# Side-chain edits to a minibinder against a Bacteroidota restriction enzyme domain protein

The starting design is an 89-residue minibinder that rests against its target with two helices and the loop between them. The target is a Type I restriction enzyme R protein N-terminal domain-containing protein from Bacteroidota.

Target sequence: MIKIDYPLQKPAIKNEDGKDSILCIVRKRWVLLTPEEWVRQNFILYLTETLHYPLSLIAVEKKISIGQMTKRFDIVLYATAAMPFMLVECKEMNVALSNRVLEQAMRYNIGIQAPLLVICNGLYMAAFKNEGGRFTELKSLPVFNG

Starting design: VNYLANLSPDQLQQKTQFLKQMPPSMAVEQLLFALKKLVGEEEESEDDSEDVKEIKKAVRKVKKAGLSSEAMFEALLALFKKAVKKMQQ

Folding the sequences together gives this model.
Amino acid sequence: MIKIDYPLQKPAIKNEDGKDSILCIVRKRWVLLTPEEWVRQNFILYLTETLHYPLSLIAVEKKISIGQMTKRFDIVLYATAAMPFMLVECKEMNVALSNRVLEQAMRYNIGIQAPLLVICNGLYMAAFKNEGGRFTELKSLPVFNG
Amino acid sequence: VNYLANLSPDQLQQKTQFLKQMPPSMAVEQLLFALKKLVGEEEESEDDSEDVKEIKKAVRKVKKAGLSSEAMFEALLALFKKAVKKMQQ
Repeated sequence: MIKIDYPLQKPAIKNEDGKDSILCIVRKRWVLLTPEEWVRQNFILYLTETLHYPLSLIAVEKKISIGQMTKRFDIVLYATAAMPFMLVECKEMNVALSNRVLEQAMRYNIGIQAPLLVICNGLYMAAFKNEGGRFTELKSLPVFNG
Repeated sequence: VNYLANLSPDQLQQKTQFLKQMPPSMAVEQLLFALKKLVGEEEESEDDSEDVKEIKKAVRKVKKAGLSSEAMFEALLALFKKAVKKMQQ
């Protein structure tokens, strides 16, 4: 499991009429603040500010086709405009990243073409390299080199 | 398995830091959920240890005190740390 070293920058929050909203910097709009959304927006800042991925390569709540089915991912990071590089599933912080959770995530994603799969609960992440359906756990995520 | 009872000191510190960065109202909800998973529902049960009964009573007192979200967060955080320590004994 990998500890997430978040940047000093925090997601923008606003409160209107007793409702908390969080700015999604990818979609450029305010969405309802939930524990999972908090994790998602902080992880996006980790990708852009700590790992230096361009915001323009990141999509949120994006549907990806797997055979005849579609699967929605919390965050999709593209290598090119059409080629997913990293697929991220976000859980809220009270969800343990148990072996059962990780094995289920790998099994549900065995047909994806993206090289990287990440499961994150805000405190920790598990990251896997996908080589032809064979998942190998990583010790860190790559920094953007582009 | 109650993984919250098995948090290492580093894991507890990381959870604490992440909670402190949230808006206080959401952090309170997250701590209440974590306390529920660690010690059970707020209502006392005959099967509860004296430590669990004490923690449940303290949680109820904090919820009834009319505190701001910031003050409630600090009180619940202290109770959560105490509960984790007690469950590891």

The binder's first helix sets F18 among target Y6, W38, V39, M93, G122 and L123. The connecting loop lies over target I13, L33, W38 and M93, and the second helix runs past target P35 and N94. All structures and changes in binding described here come from computation, not measurement. Each mutant is made from the baseline, the best design so far, and compared with it.

## 1. M26→V

Binder M26, in the second helix, lies against target L33, P35 and W38. The valine mutant underperforms in silico. It yields no reliable pose, but a short, β-branched side chain plausibly cannot span this patch.

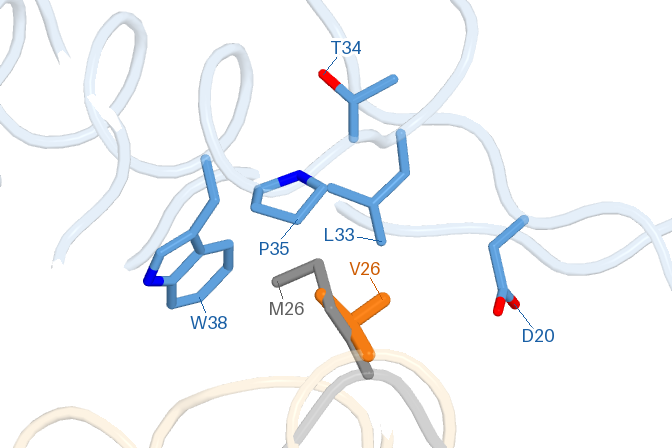
M26→V, with the old side chain in gray, the new one in orange, and target residues including L33, P35 and W38 in blue. These views use one predicted model apiece and draw its polar contacts as dashes; the description keeps to bonds found in a majority of the models.

## 2. M22→W

In the binder's connecting loop, M22 touches target W38 and M93. Tryptophan comes out far behind in the prediction. The complex cannot be modelled with confidence, perhaps because the rigid indole does not fit where a flexible chain does.

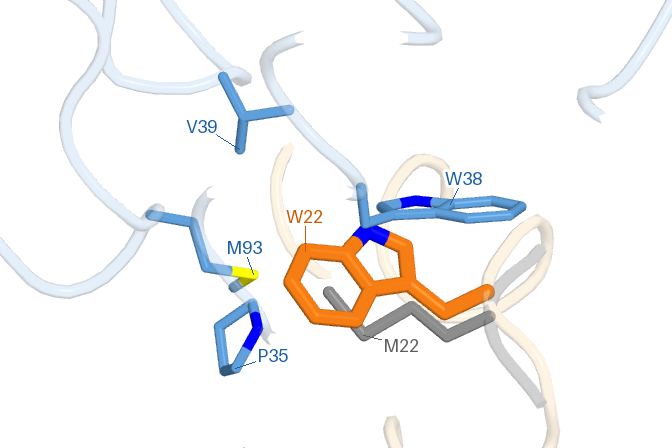
M22→W beside target P35, W38, V39 and M93.

## 3. M22→L

Leucine replaces the same methionine against target W38 and M93. This mutant underperforms by a wide margin in silico. Its placement is uncertain, but the loss suggests that similar size and hydrophobicity are not enough.

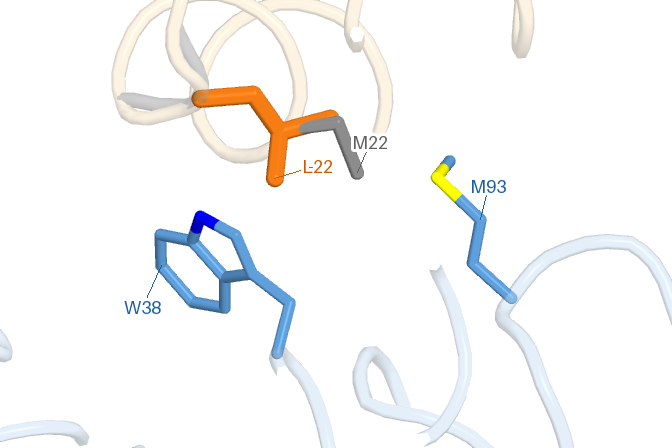
M22→L with target W38 and M93.

## 4. M22→I

Isoleucine brings a branch close to the backbone where binder M22 meets target W38 and M93. The prediction puts it far behind, again without a dependable pose. Taken together, the replacements suggest that this site needs methionine's slender, unbranched shape.

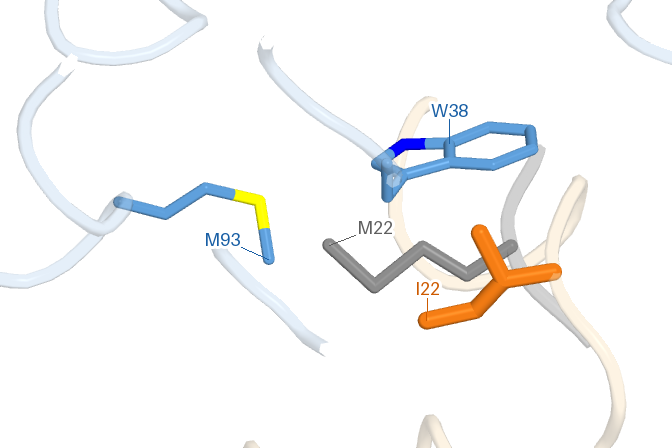
M22→I next to target W38 and M93.

## 5. F18→N

Binder F18 fills the largely nonpolar site formed by target Y6, W38, V39, M93, G122 and L123. With asparagine, the design underperforms severely in silico. No trustworthy pose emerges, and a small polar amide probably leaves much of the ring's space empty.

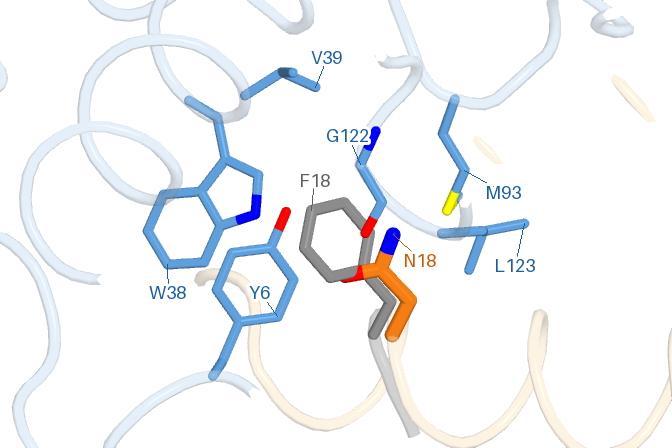
F18→N among target Y6, W38, V39, M93, G122 and L123.

## 6. Q21→I

Q21, in the binder's first helix, hydrogen-bonds to target K10 and leans on both K10 and W38. Isoleucine comes out behind in the prediction. Its contacts cannot be assigned reliably, though the loss of glutamine's reach or polar tip may be responsible.

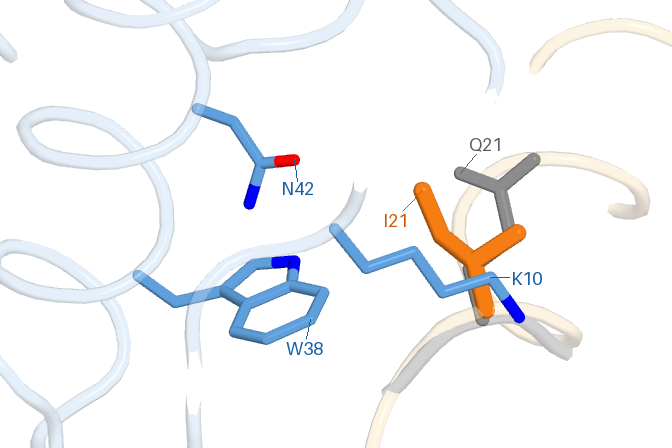
Q21→I near target K10, W38 and N42.

## 7. F18→Y

This edit adds a hydroxyl to the binder ring seated among target Y6, W38, V39, M93, G122 and L123. The mutant outperforms the starting design in silico and becomes the baseline. Tyrosine keeps all those partners except V39. Elsewhere, binder Q14 gains a hydrogen bond to target K3, and binder M22 loses touch with target M93. The retained ring likely preserves the packing, but its own contacts do not explain the gain.

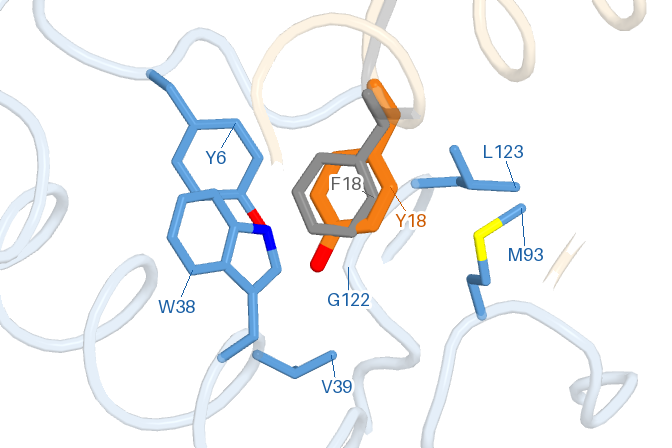
F18→Y surrounded by target Y6, W38, V39, M93, G122 and L123.

## 8. A34→T

Binder A34, in the second helix, only grazes target N94. Threonine comes out about level in the prediction and is not kept. It hydrogen-bonds to target N94, and binder S25 bonds to target D20, but the backbone hydrogen bond between binder Q30 and target N94 disappears. These changes may offset one another.

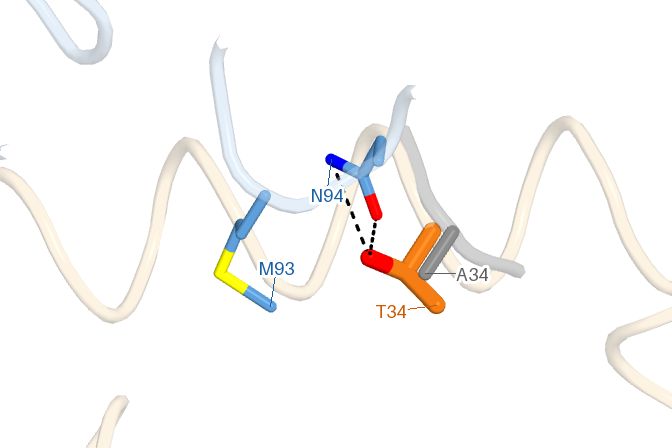
A34→T beside target M93 and N94.

## 9. Y3→A

Y3, in a loop near the binder's N-terminus, rests on target A96. Trimming it to alanine makes little difference in silico, so tyrosine stays. Alanine has no persistent target contact. Binder Q14 trades its bond to target K3 for packing against target Y124, and binder K15 loses its bond to target N94. The ring appears dispensable in this baseline.

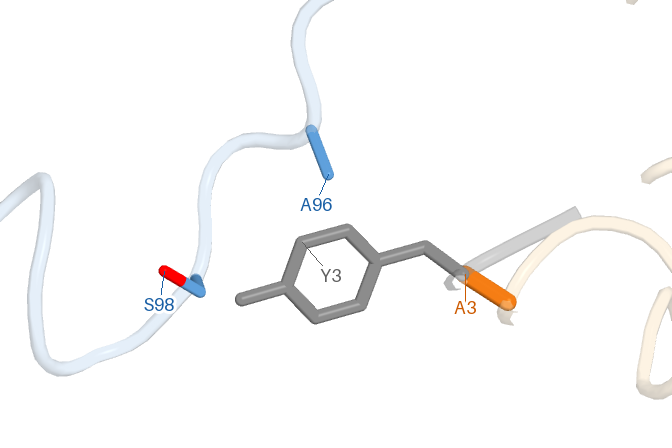
Y3→A near target A96 and S98.

## 10. K15→N

From the first helix, binder K15 stretches along target M93 and L123 and hydrogen-bonds to target N94. The asparagine mutant underperforms in silico. Of those partners it keeps only L123, and the binder shifts, bringing its L7 onto target Y124 and its Y3 off target A96. Asparagine is probably too short and polar to replace lysine's hydrocarbon stem.

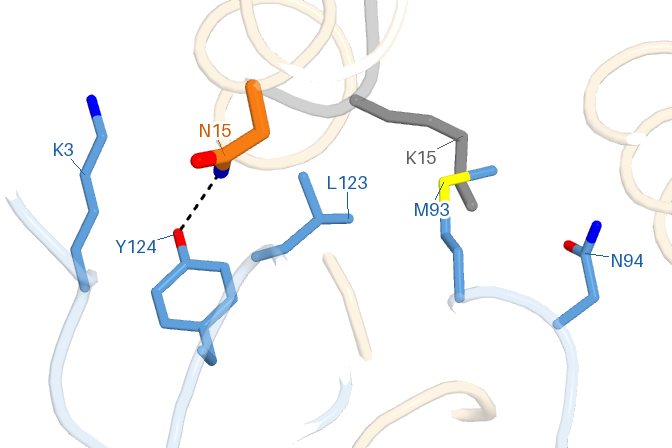
K15→N with target M93, N94, L123 and Y124.

## 11. F33→L

Binder F33 sits against target N94 from the second helix. Leucine performs much like the baseline in silico and is not carried forward. It still touches target N94, which binder K37 now also packs against, while binder Q14 switches its hydrogen bond from target K3 to Y124. Aromaticity seems unnecessary here.

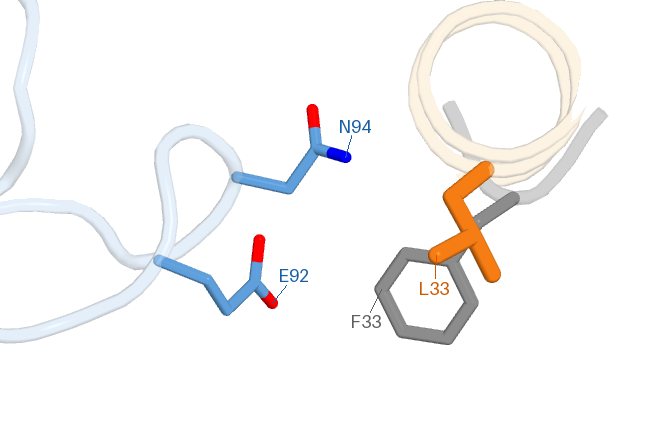
F33→L alongside target E92 and N94.

## 12. K37→L

Further along that helix, binder K37 donates a hydrogen bond to the backbone of target N94. The prediction is essentially unchanged with leucine, and the baseline stands. Leucine only brushes N94, and binder Q14 loses its bond to target K3. The lysine's bond may be worth little because water competes for it.

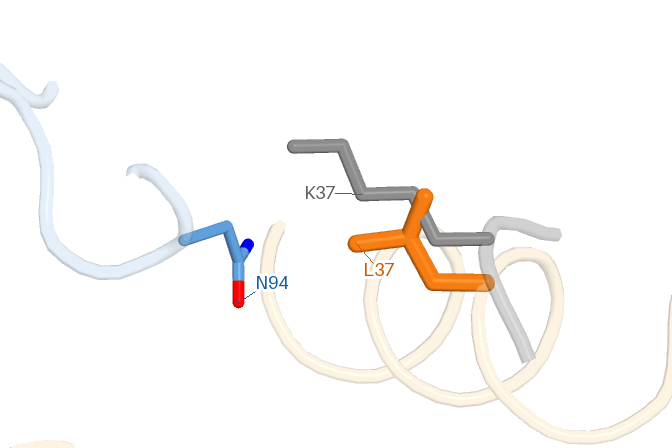
K37→L next to target N94.

## 13. Q30→T

Binder Q30, in the second helix, contacts target P35 and M93, hydrogen-bonds to target E92 and shares a backbone hydrogen bond with target N94. Threonine comes out far behind in the prediction. The pose is unresolved, but this shorter side chain is unlikely to bridge the same partners.

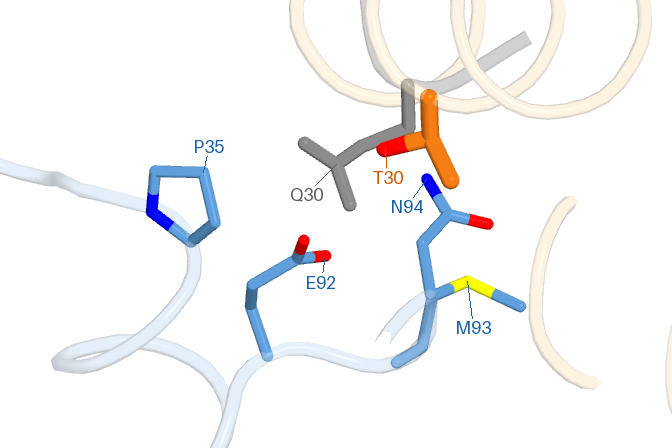
Q30→T among target P35, E92, M93 and N94.

## 14. Q14→H

In the first helix, binder Q14 touches and hydrogen-bonds to target K3. Histidine outperforms it by a large margin in silico and joins Y18 in the baseline. The new residue packs against target K3, L123 and Y124 and hydrogen-bonds to the L123 backbone, while binder K15 loses its bond to target N94. Imidazole likely suits this site by combining a flat packing face with polar nitrogens.

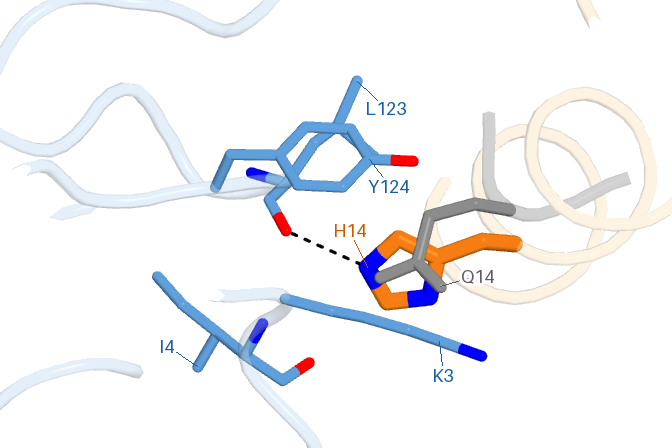
Q14→H with target K3, I4, L123 and Y124.

## 15. M26→L

In the current baseline, binder M26 covers target L33, T34, P35 and W38. Leucine roughly ties in the prediction, so methionine remains. It holds all those contacts but T34, and binder S25 gains a hydrogen bond to target D20. Leucine reaches further than valine, which may explain why it is tolerated.

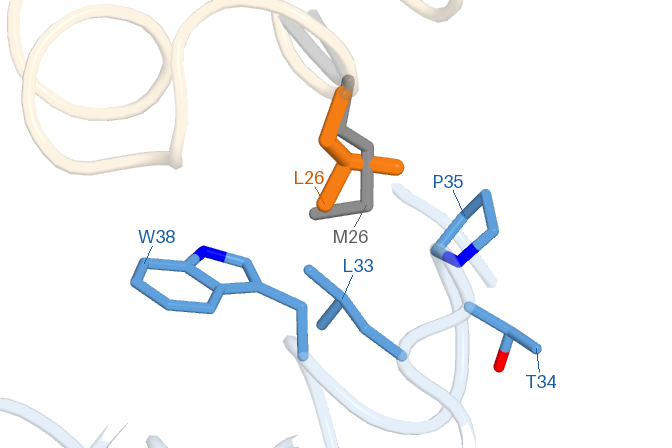
M26→L against target L33, T34, P35 and W38.

## 16. H14→F

Binder H14 lies against target K3, L123 and Y124 and bonds to the L123 backbone. Phenylalanine underperforms in silico. It keeps the packing partners but cannot form the hydrogen bond. Binder Y18 gains a bond to target W38, and binder K37 loses its bond to the target N94 backbone. A ring alone seems insufficient to match histidine.

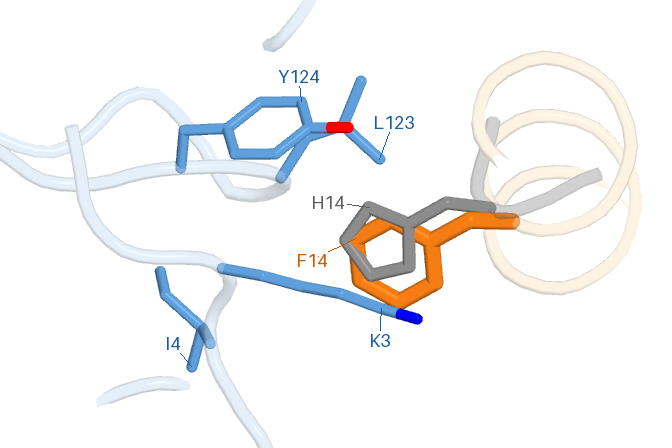
H14→F beside target K3, I4, L123 and Y124.

## 17. K15→M

Binder K15 now touches target M93 and L123 without making a hydrogen bond. Methionine comes out ahead in the prediction and enters the baseline. It keeps both partners, while binder Y3 gains a bond to the target M93 backbone and binder P23 loses contact with target W38. A long, uncharged chain probably covers this nonpolar patch without the cost of partly burying a charge.

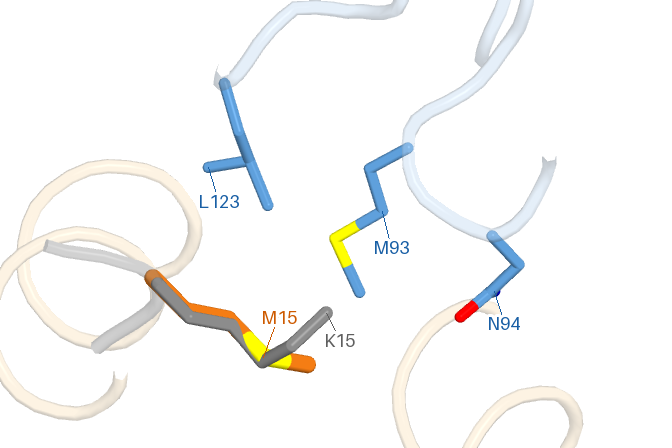
K15→M near target M93, N94 and L123.

## 18. H14→Q

This edit restores glutamine where binder H14 contacts target K3, L123 and Y124 and bonds to the backbones of target I4 and L123. The mutant underperforms in silico, and histidine stays. Glutamine touches target K3 and hydrogen-bonds to target Y124, which binder Q11 now contacts. Losing the ring's broader packing and its backbone bonds is the likely cause.

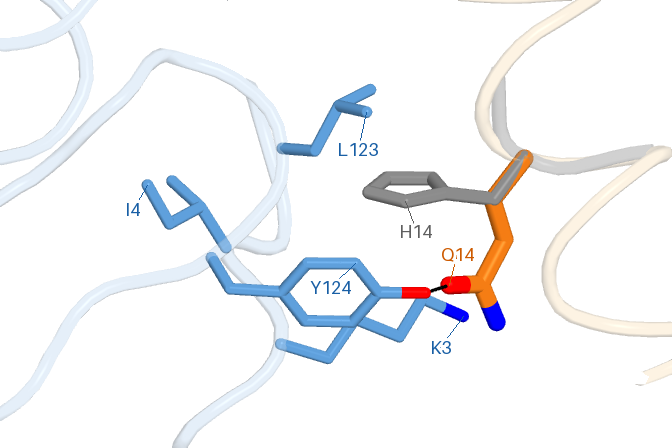
H14→Q alongside target K3, I4, L123 and Y124.

## The final design and what the target favors

The best design of the series carries Q14→H + K15→M + F18→Y. It comes out far ahead of the start in the prediction, and its interface is modelled with confidence.

Final design: VNYLANLSPDQLQHMTQYLKQMPPSMAVEQLLFALKKLVGEEEESEDDSEDVKEIKKAVRKVKKAGLSSEAMFEALLALFKKAVKKMQQ

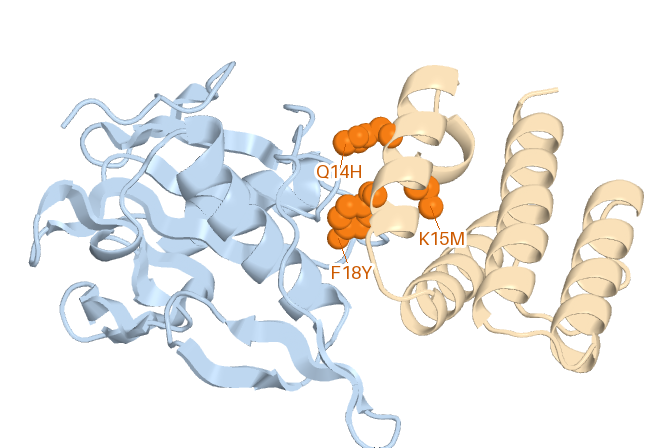
The whole final complex, with the target in pale blue, the binder in pale orange and the side chains that differ from the start as orange spheres.

On the binder's first helix, the predictions favor an aromatic ring at position 18, preferably tyrosine, among target Y6, W38, M93 and L123. Position 14 does best with histidine, which both packs and bonds to the target backbone. Position 15 favors a long nonpolar chain over target M93 and L123.

The predictions also favor keeping binder M22 against target W38, Q21 beside target K10, and Q30 across target P35, M93 and N94. Binder position 26 appears to need a hydrophobic side chain with the reach of methionine or leucine, whereas positions 3, 33, 34 and 37 each tolerate the one replacement tried. The edits to avoid in the binder are small polar residues at 15 and 18, branched or bulky ones at 22, and β-branched ones at 21, 26 and 30.